Client: The target is a bacterial Mut7-C RNase domain-containing protein: MKFVVDGMLGKLGRWLRFMGYDTVYFNTNKKMLLIRKAKQDGRIILTKDRKLSSENPEITVFLSGENTREQLSEVKKKLLLSPDPKKFFTICSLCNVKLEEKKKEEVKGLVPEYVYKTQDEFSQCPRCKRIYWKGTHWENINRVLSEI

The starting minibinder is: MKELTEEEAEEFLDAMKKLNEDFEMISLDHVIALLEAVKKGNPKDLFLIIQNMRAFISKKELKEFIKGFAEYFEVDEEKLNKELDELEKVSQ

Folding the sequences together gives this model.
Amino acid sequence: MKFVVDGMLGKLGRWLRFMGYDTVYFNTNKKMLLIRKAKQDGRIILTKDRKLSSENPEITVFLSGENTREQLSEVKKKLLLSPDPKKFFTICSLCNVKLEEKKKEEVKGLVPEYVYKTQDEFSQCPRCKRIYWKGTHWENINRVLSEI
Amino acid sequence: MKELTEEEAEEFLDAMKKLNEDFEMISLDHVIALLEAVKKGNPKDLFLIIQNMRAFISKKELKEFIKGFAEYFEVDEEKLNKELDELEKVSQ
């Protein structure tokens, strides 16, 4: 399942990417362009625009939540999502591309000394080159998702 | 010493999470790595951890986090903001 969000849902978009969902941002006030792009890419539009949603119910999900946790709960309920922990942290939150596994030796000098010393599993975005490690991030996502 | 640092980092992070839910994406590893980099005066590690944190929270949120971090651990906020400003300049 793939998503498109507007710029006002930037935090939600990051969370969806952390969960392993292909999510793009499309900030436009031209609604028909947004609808066409979403249909072309096979994406569900997540929006706070009630009129856009009511006029296009088959491809949109209206979100009324004021914060990211409420918005995640709405997406989960309305789309009957079953988050898969195996997909967490598999997509770069900034670039929306699949992360590549990196051996610990390959990241020496590229992460803080504390992180290198204490972590064993690393991945890297092939586009922006940022290095990720699971640490407590994976557990944090699971905890938040269990609470909504 | 190791235990004390972890306890302090946990207390700080819990306090920050109560102020802003977006800090749920900041791990204990981030706080400890940031604190060690500041105490050792390691500017490369400061940049690397700030760069990583920027993947999880916005620039505005990170400035808020840095301010709270500097107050809690009584460290120089200016050094941390300098690394954040350098990161944003290179990215844009």

Consultant: Every structure and outcome here is a computed prediction, with nothing measured in a lab.

Client: The first step is Met25→Leu in the binder. What happens?

Consultant: The ranking holds about level, so the starting design remains the incumbent. Met25 sits in a loop, against target Trp15, Phe18 and Ile141. Leucine reaches the same residues, which suggests that either greasy side chain can cover this patch.

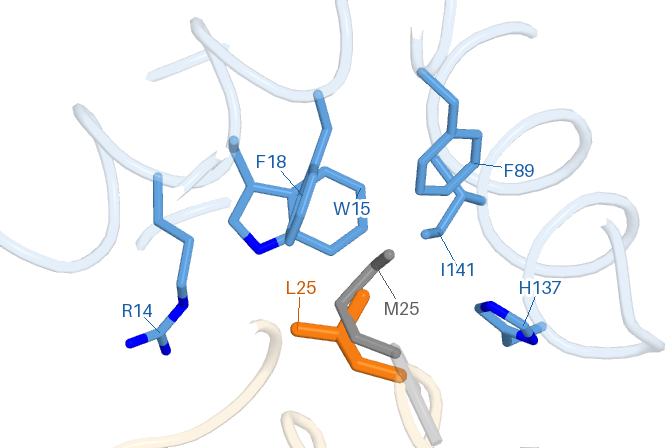
Met25→Leu near target Trp15, Phe18 and Ile141, with the old side chain gray, the new one orange and target residues blue. Each close-up shows one of several predicted models, with close polar atoms joined by dashes; a bond that most other predictions lack is treated as absent in the text.

Client: What about Asp29→Glu with Lys40→Ser?

Consultant: They rank about the same and are not kept. Both lie in helix 2. The longer Glu29 retains the hydrogen bond to target Gln119 and also reaches Tyr114 and the Thr136 backbone. Ser40 gives up a salt bridge to target Glu113, and some contacts elsewhere lapse. Gains and losses may cancel.

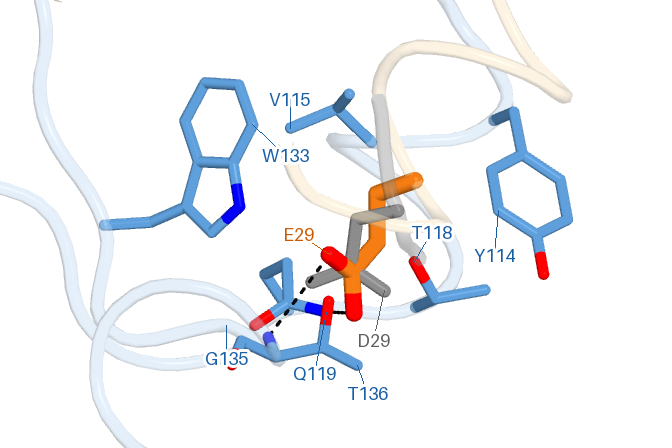
Asp29→Glu beside target Tyr114, Gln119 and Thr136.

Client: And Met25→Ser with Ser27→Tyr?

Consultant: That pair ranks worse. Ser25 only grazes target Trp15 and Phe18 and loses Ile141. In the same loop, Tyr27 stays against target Thr136 and His137 and adds Asn140. Stripping hydrophobic cover from position 25 is a plausible cause, given that leucine is tolerated there, but the tyrosine may contribute.

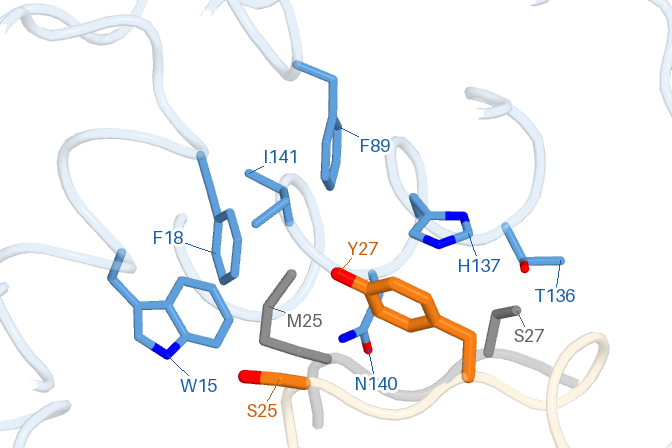
Met25→Ser and Ser27→Tyr with target Trp15, Phe18, Thr136, His137 and Asn140.

Client: How do Lys40→Leu and Asn42→Ile fare?

Consultant: The prediction hardly moves, and the incumbent stays. Leu40 cannot form lysine's salt bridge to target Glu113, and loop position 42 makes no lasting contact before or after. That bridge again looks dispensable.

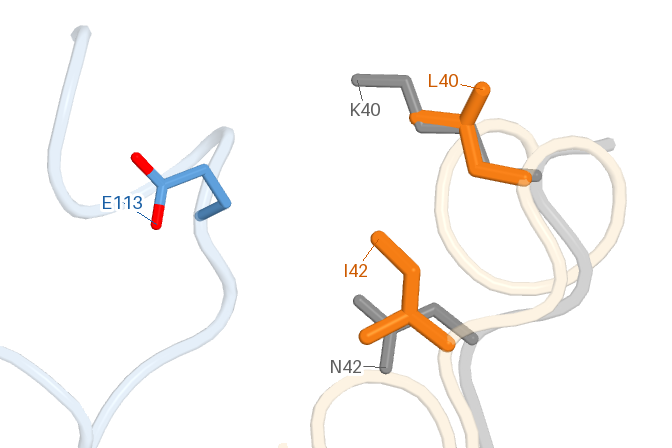
Lys40→Leu and Asn42→Ile, with target Glu113.

Client: Next, Glu6→Thr with Asn42→Tyr?

Consultant: The ranking is essentially unchanged, so neither is adopted. Position 6, in helix 1, and position 42 have no persistent hold on the target with either the old or new side chains, which probably explains the indifference.

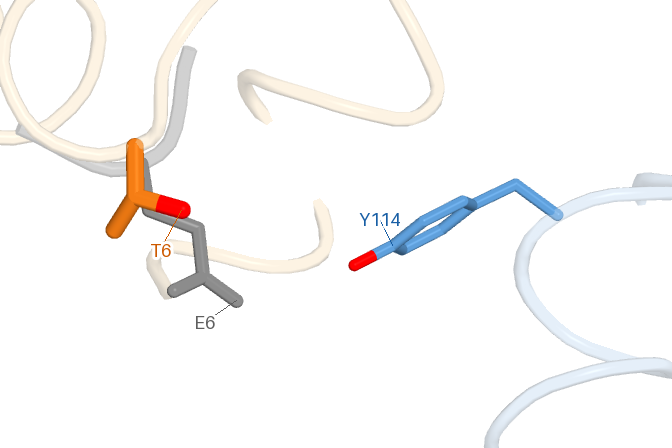
Glu6→Thr, shown with target Tyr114.

Client: What does Phe56→Ser do?

Consultant: Predicted affinity decreases. Phe56, in helix 3, nestles among target Phe18, Tyr132 and His137, while its backbone hydrogen-bonds to Arg14. Serine merely brushes Arg14, Phe18 and His137. This lone mutation suggests that the aromatic cluster needs a large nonpolar partner.

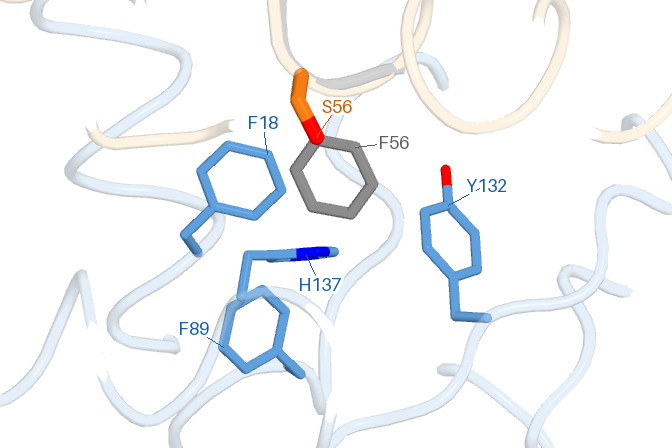
Phe56→Ser among target Phe18, Phe89, Tyr132 and His137.

Client: And Gln51→Phe?

Consultant: It ranks better and becomes the incumbent. Both versions of this helix 3 residue lie against target Arg130, on a strand, and hydrogen-bond to it through their own backbone. An aromatic ring can stack on arginine's flat, charged end, which may help, though no new contact appears to account for the gain.

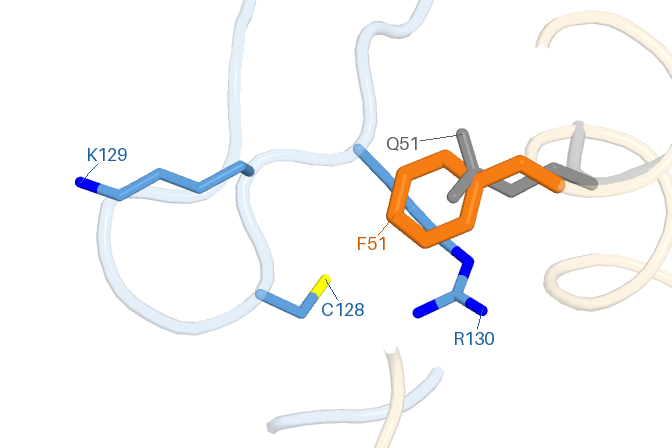
Gln51→Phe beside target Cys128, Lys129 and Arg130.

Client: Now Ile26→Leu with His30→Gln?

Consultant: These come out ahead in the prediction, and both join Phe51 in the incumbent. Loop residue Ile26 has no stable contact, whereas the Leu26 backbone hydrogen-bonds to target Asn140. In helix 2, His30 only skims target Trp133 and His137, while Gln30 settles against His137. Binder Asp29 also gains a hydrogen bond to target Thr136, although binder Leu28 loses one. This stretch may fit the target helix better, but the credit cannot be divided.

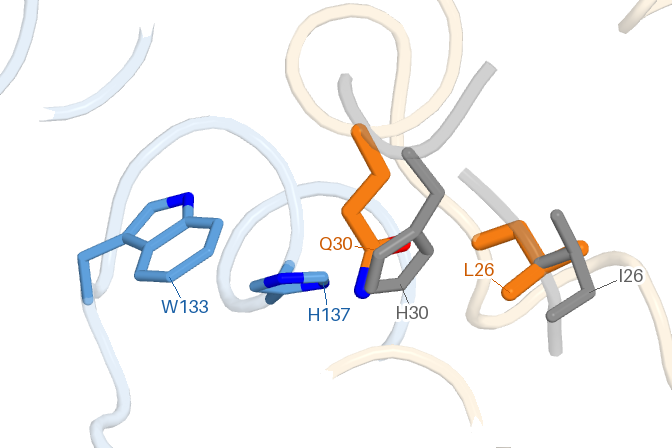
Ile26→Leu and His30→Gln, with target Trp133 and His137.

Client: What about Glu21→Leu and Glu61→Ser?

Consultant: The variant ranks lower. In the incumbent, loop residue Glu21 touches target Asn67 and Thr68 and hydrogen-bonds to the backbone of Thr68 and Arg69. Leucine retains only the Asn67 contact. In helix 4, Ser61 loses glutamate's salt bridges to target Lys11 and Arg14. Removing either acid could be costly on this positively charged surface.

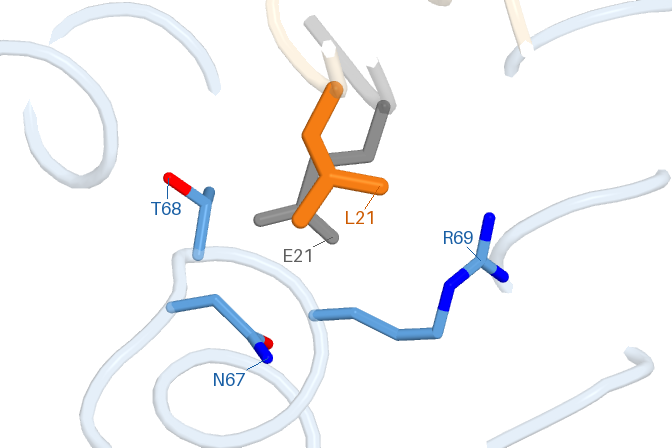
Glu21→Leu near target Asn67, Thr68 and Arg69.

Client: And Glu21→Met with Ser58→Thr?

Consultant: This falls behind the incumbent in the prediction. Met21 leans on target Trp15 and Arg69 but lacks glutamate's hydrogen bonds, and binder Leu26 loses its bond to target Asn140. Loop position 58 just brushes target Arg14 either way. Both nonpolar replacements of Glu21 point toward a preference for a hydrogen-bond acceptor, though neither comes alone.

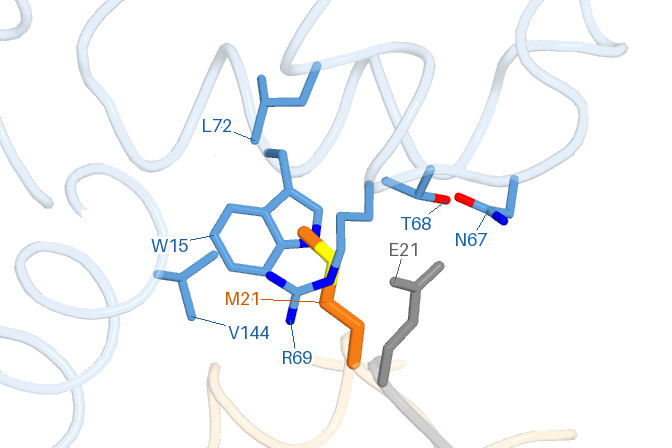
Glu21→Met with target Trp15, Asn67, Thr68 and Arg69.

Client: How about Glu36→Leu with Ser91→Glu?

Consultant: Predicted affinity increases, and both are carried forward. Position 36, in helix 2, still rests against target Tyr114, now with a nonpolar side chain that should suit the ring. Near the binder's C-terminus, Ser91 has no regular partner, but Glu91 forms a salt bridge with target Arg130. Binder Arg54 also moves against target Leu94 and Arg130. Either mutation, or both, could be responsible.

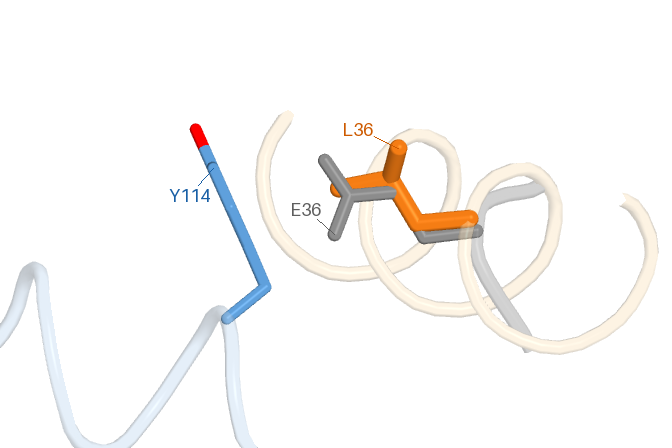
Glu36→Leu beside target Tyr114.

Client: What happens with Asp22→Glu?

Consultant: It ranks far worse. Loop residue Asp22 both nestles against target Lys11 and forms a salt bridge with it. Glutamate keeps the bridge but loses the close fit. Nearby, binder Met25 parts from target Phe89, and binder Leu26 from target Asn140. The charge is the same, so the extra methylene may be displacing the loop.

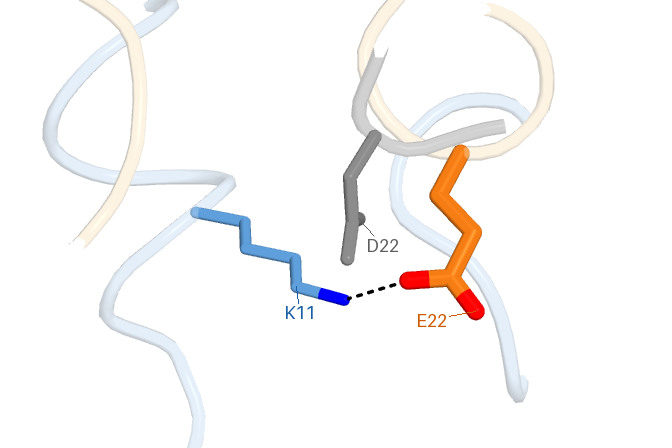
Asp22→Glu beside target Lys11.

Client: And Asn52→Leu with Phe56→Ser?

Consultant: Predicted affinity decreases sharply, and no reliable placement of the binder emerges. In the incumbent's helix 3, Asn52 hydrogen-bonds to the backbone of target Ile131 and rests against Trp133. A leucine side chain cannot make that bond. Ser56 is already harmful alone in the starting design, so losing both anchors may compound the damage.

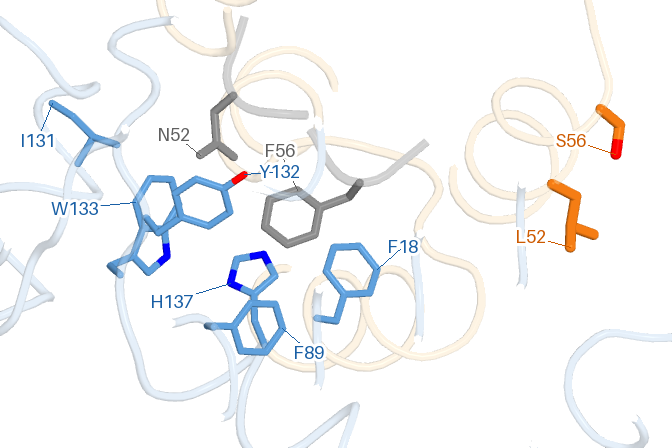
Asn52→Leu and Phe56→Ser overlaid on the incumbent's pose, with target Phe18, Ile131, Tyr132, Trp133 and His137.

Client: What about Ala33→Asn with Leu48→Met?

Consultant: That comes out far behind, with the predicted binding arrangement too uncertain to read new contacts from. In the incumbent, Ala33 of helix 2 fits against target Pro112 and Tyr114, and Leu48 of helix 3 covers the target loop at Leu110, Val111 and Pro112. A larger, polar asparagine may crowd the first site, or flexible methionine may fit the second poorly.

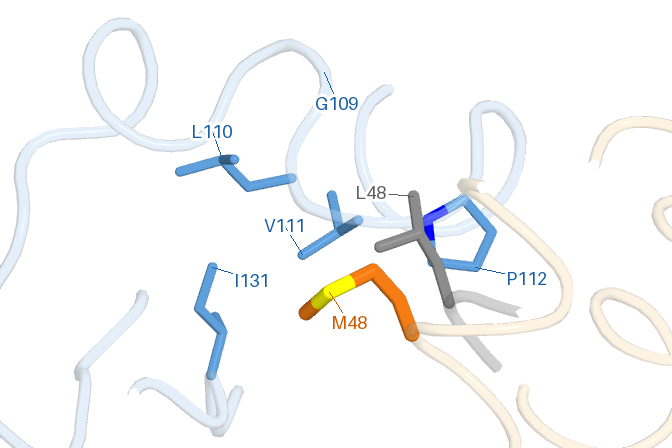
Leu48→Met overlaid on the incumbent's pose, with target Leu110, Val111 and Pro112.

Client: And Ile32→Val with Leu48→Trp?

Consultant: The design ranks lower. Val32, in helix 2, keeps isoleucine's contact with target Tyr114. Trp48 hydrogen-bonds to the backbone of target Leu110 and extends beyond Val111 and Pro112 to Ile131 and Trp133. However, binder Ala33 loses target Pro112 and Tyr114, and binder Lys44 loses its hydrogen bond to target Gly109. The bulky ring may lever its neighbors away, although the smaller valine could share the blame.

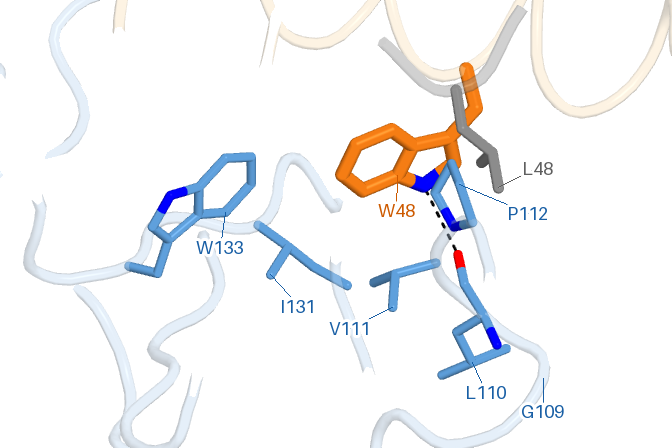
Leu48→Trp among target Leu110, Val111, Pro112, Ile131 and Trp133.

Client: How do Phe56→Leu and Ile57→Ala compare?

Consultant: They rank worse than the incumbent. Leu56 still meets target Phe18, Phe89 and His137, but loses Tyr132 and the backbone hydrogen bond to Arg14. Loop position 57 only grazes target Arg14 before and after. Together with the serine result, this suggests that phenylalanine's size and flat ring matter, though Ala57 may have its own cost.

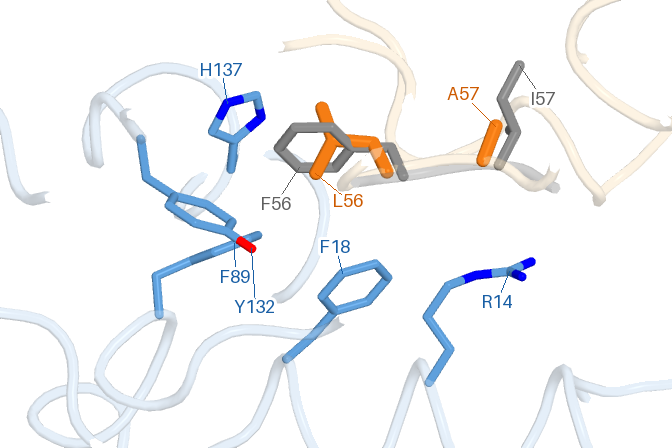
Phe56→Leu and Ile57→Ala with target Arg14, Phe18, Phe89, Tyr132 and His137.

Client: Which design is best overall?

Consultant: The one carrying Ile26→Leu, His30→Gln, Glu36→Leu, Gln51→Phe and Ser91→Glu. It ranks far higher than the start, and its interface is predicted with confidence. Its sequence is: MKELTEEEAEEFLDAMKKLNEDFEMLSLDQVIALLLAVKKGNPKDLFLIIFNMRAFISKKELKEFIKGFAEYFEVDEEKLNKELDELEKVEQ

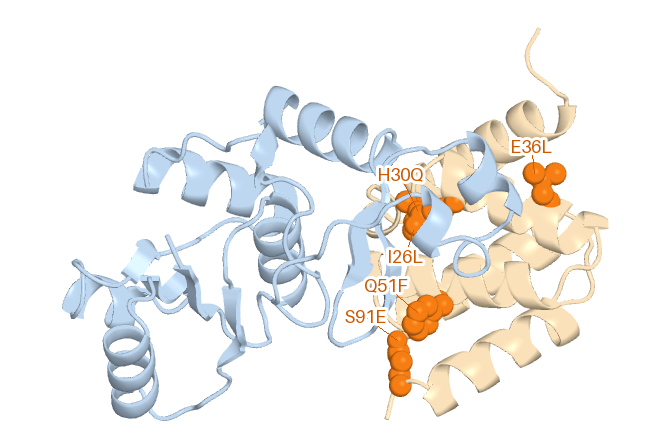
The final complex, with the target pale blue, the binder pale orange and side chains that differ from the start as orange spheres.

Client: What does this target want from a binder?

Consultant: The predictions favor phenylalanine at binder position 56, filling the target's aromatic cluster, and a short acid at 22, against target Lys11. They also favor phenylalanine at 51, beside target Arg130. Single mutations support each of these. At 25, methionine or leucine serves for the hydrophobic patch around target Trp15.

The evidence from paired mutations is less certain. It favors compact nonpolar residues along target Leu110 to Tyr114, namely binder Ile32, Ala33, Leu36 and Leu48. It also favors binder Leu26 and Gln30 along the target helix bearing His137, Asn52 for the target's Ile131 backbone, and glutamates at 21, 61 and 91 near the target's basic residues. Binder positions 6, 40 and 42 appear tolerant.

The changes to avoid, by these predictions, are shrinking 56 or lengthening 22, and probably putting a small polar residue at 25, enlarging 33 or 48, or removing the polar groups at 21, 52 and 61.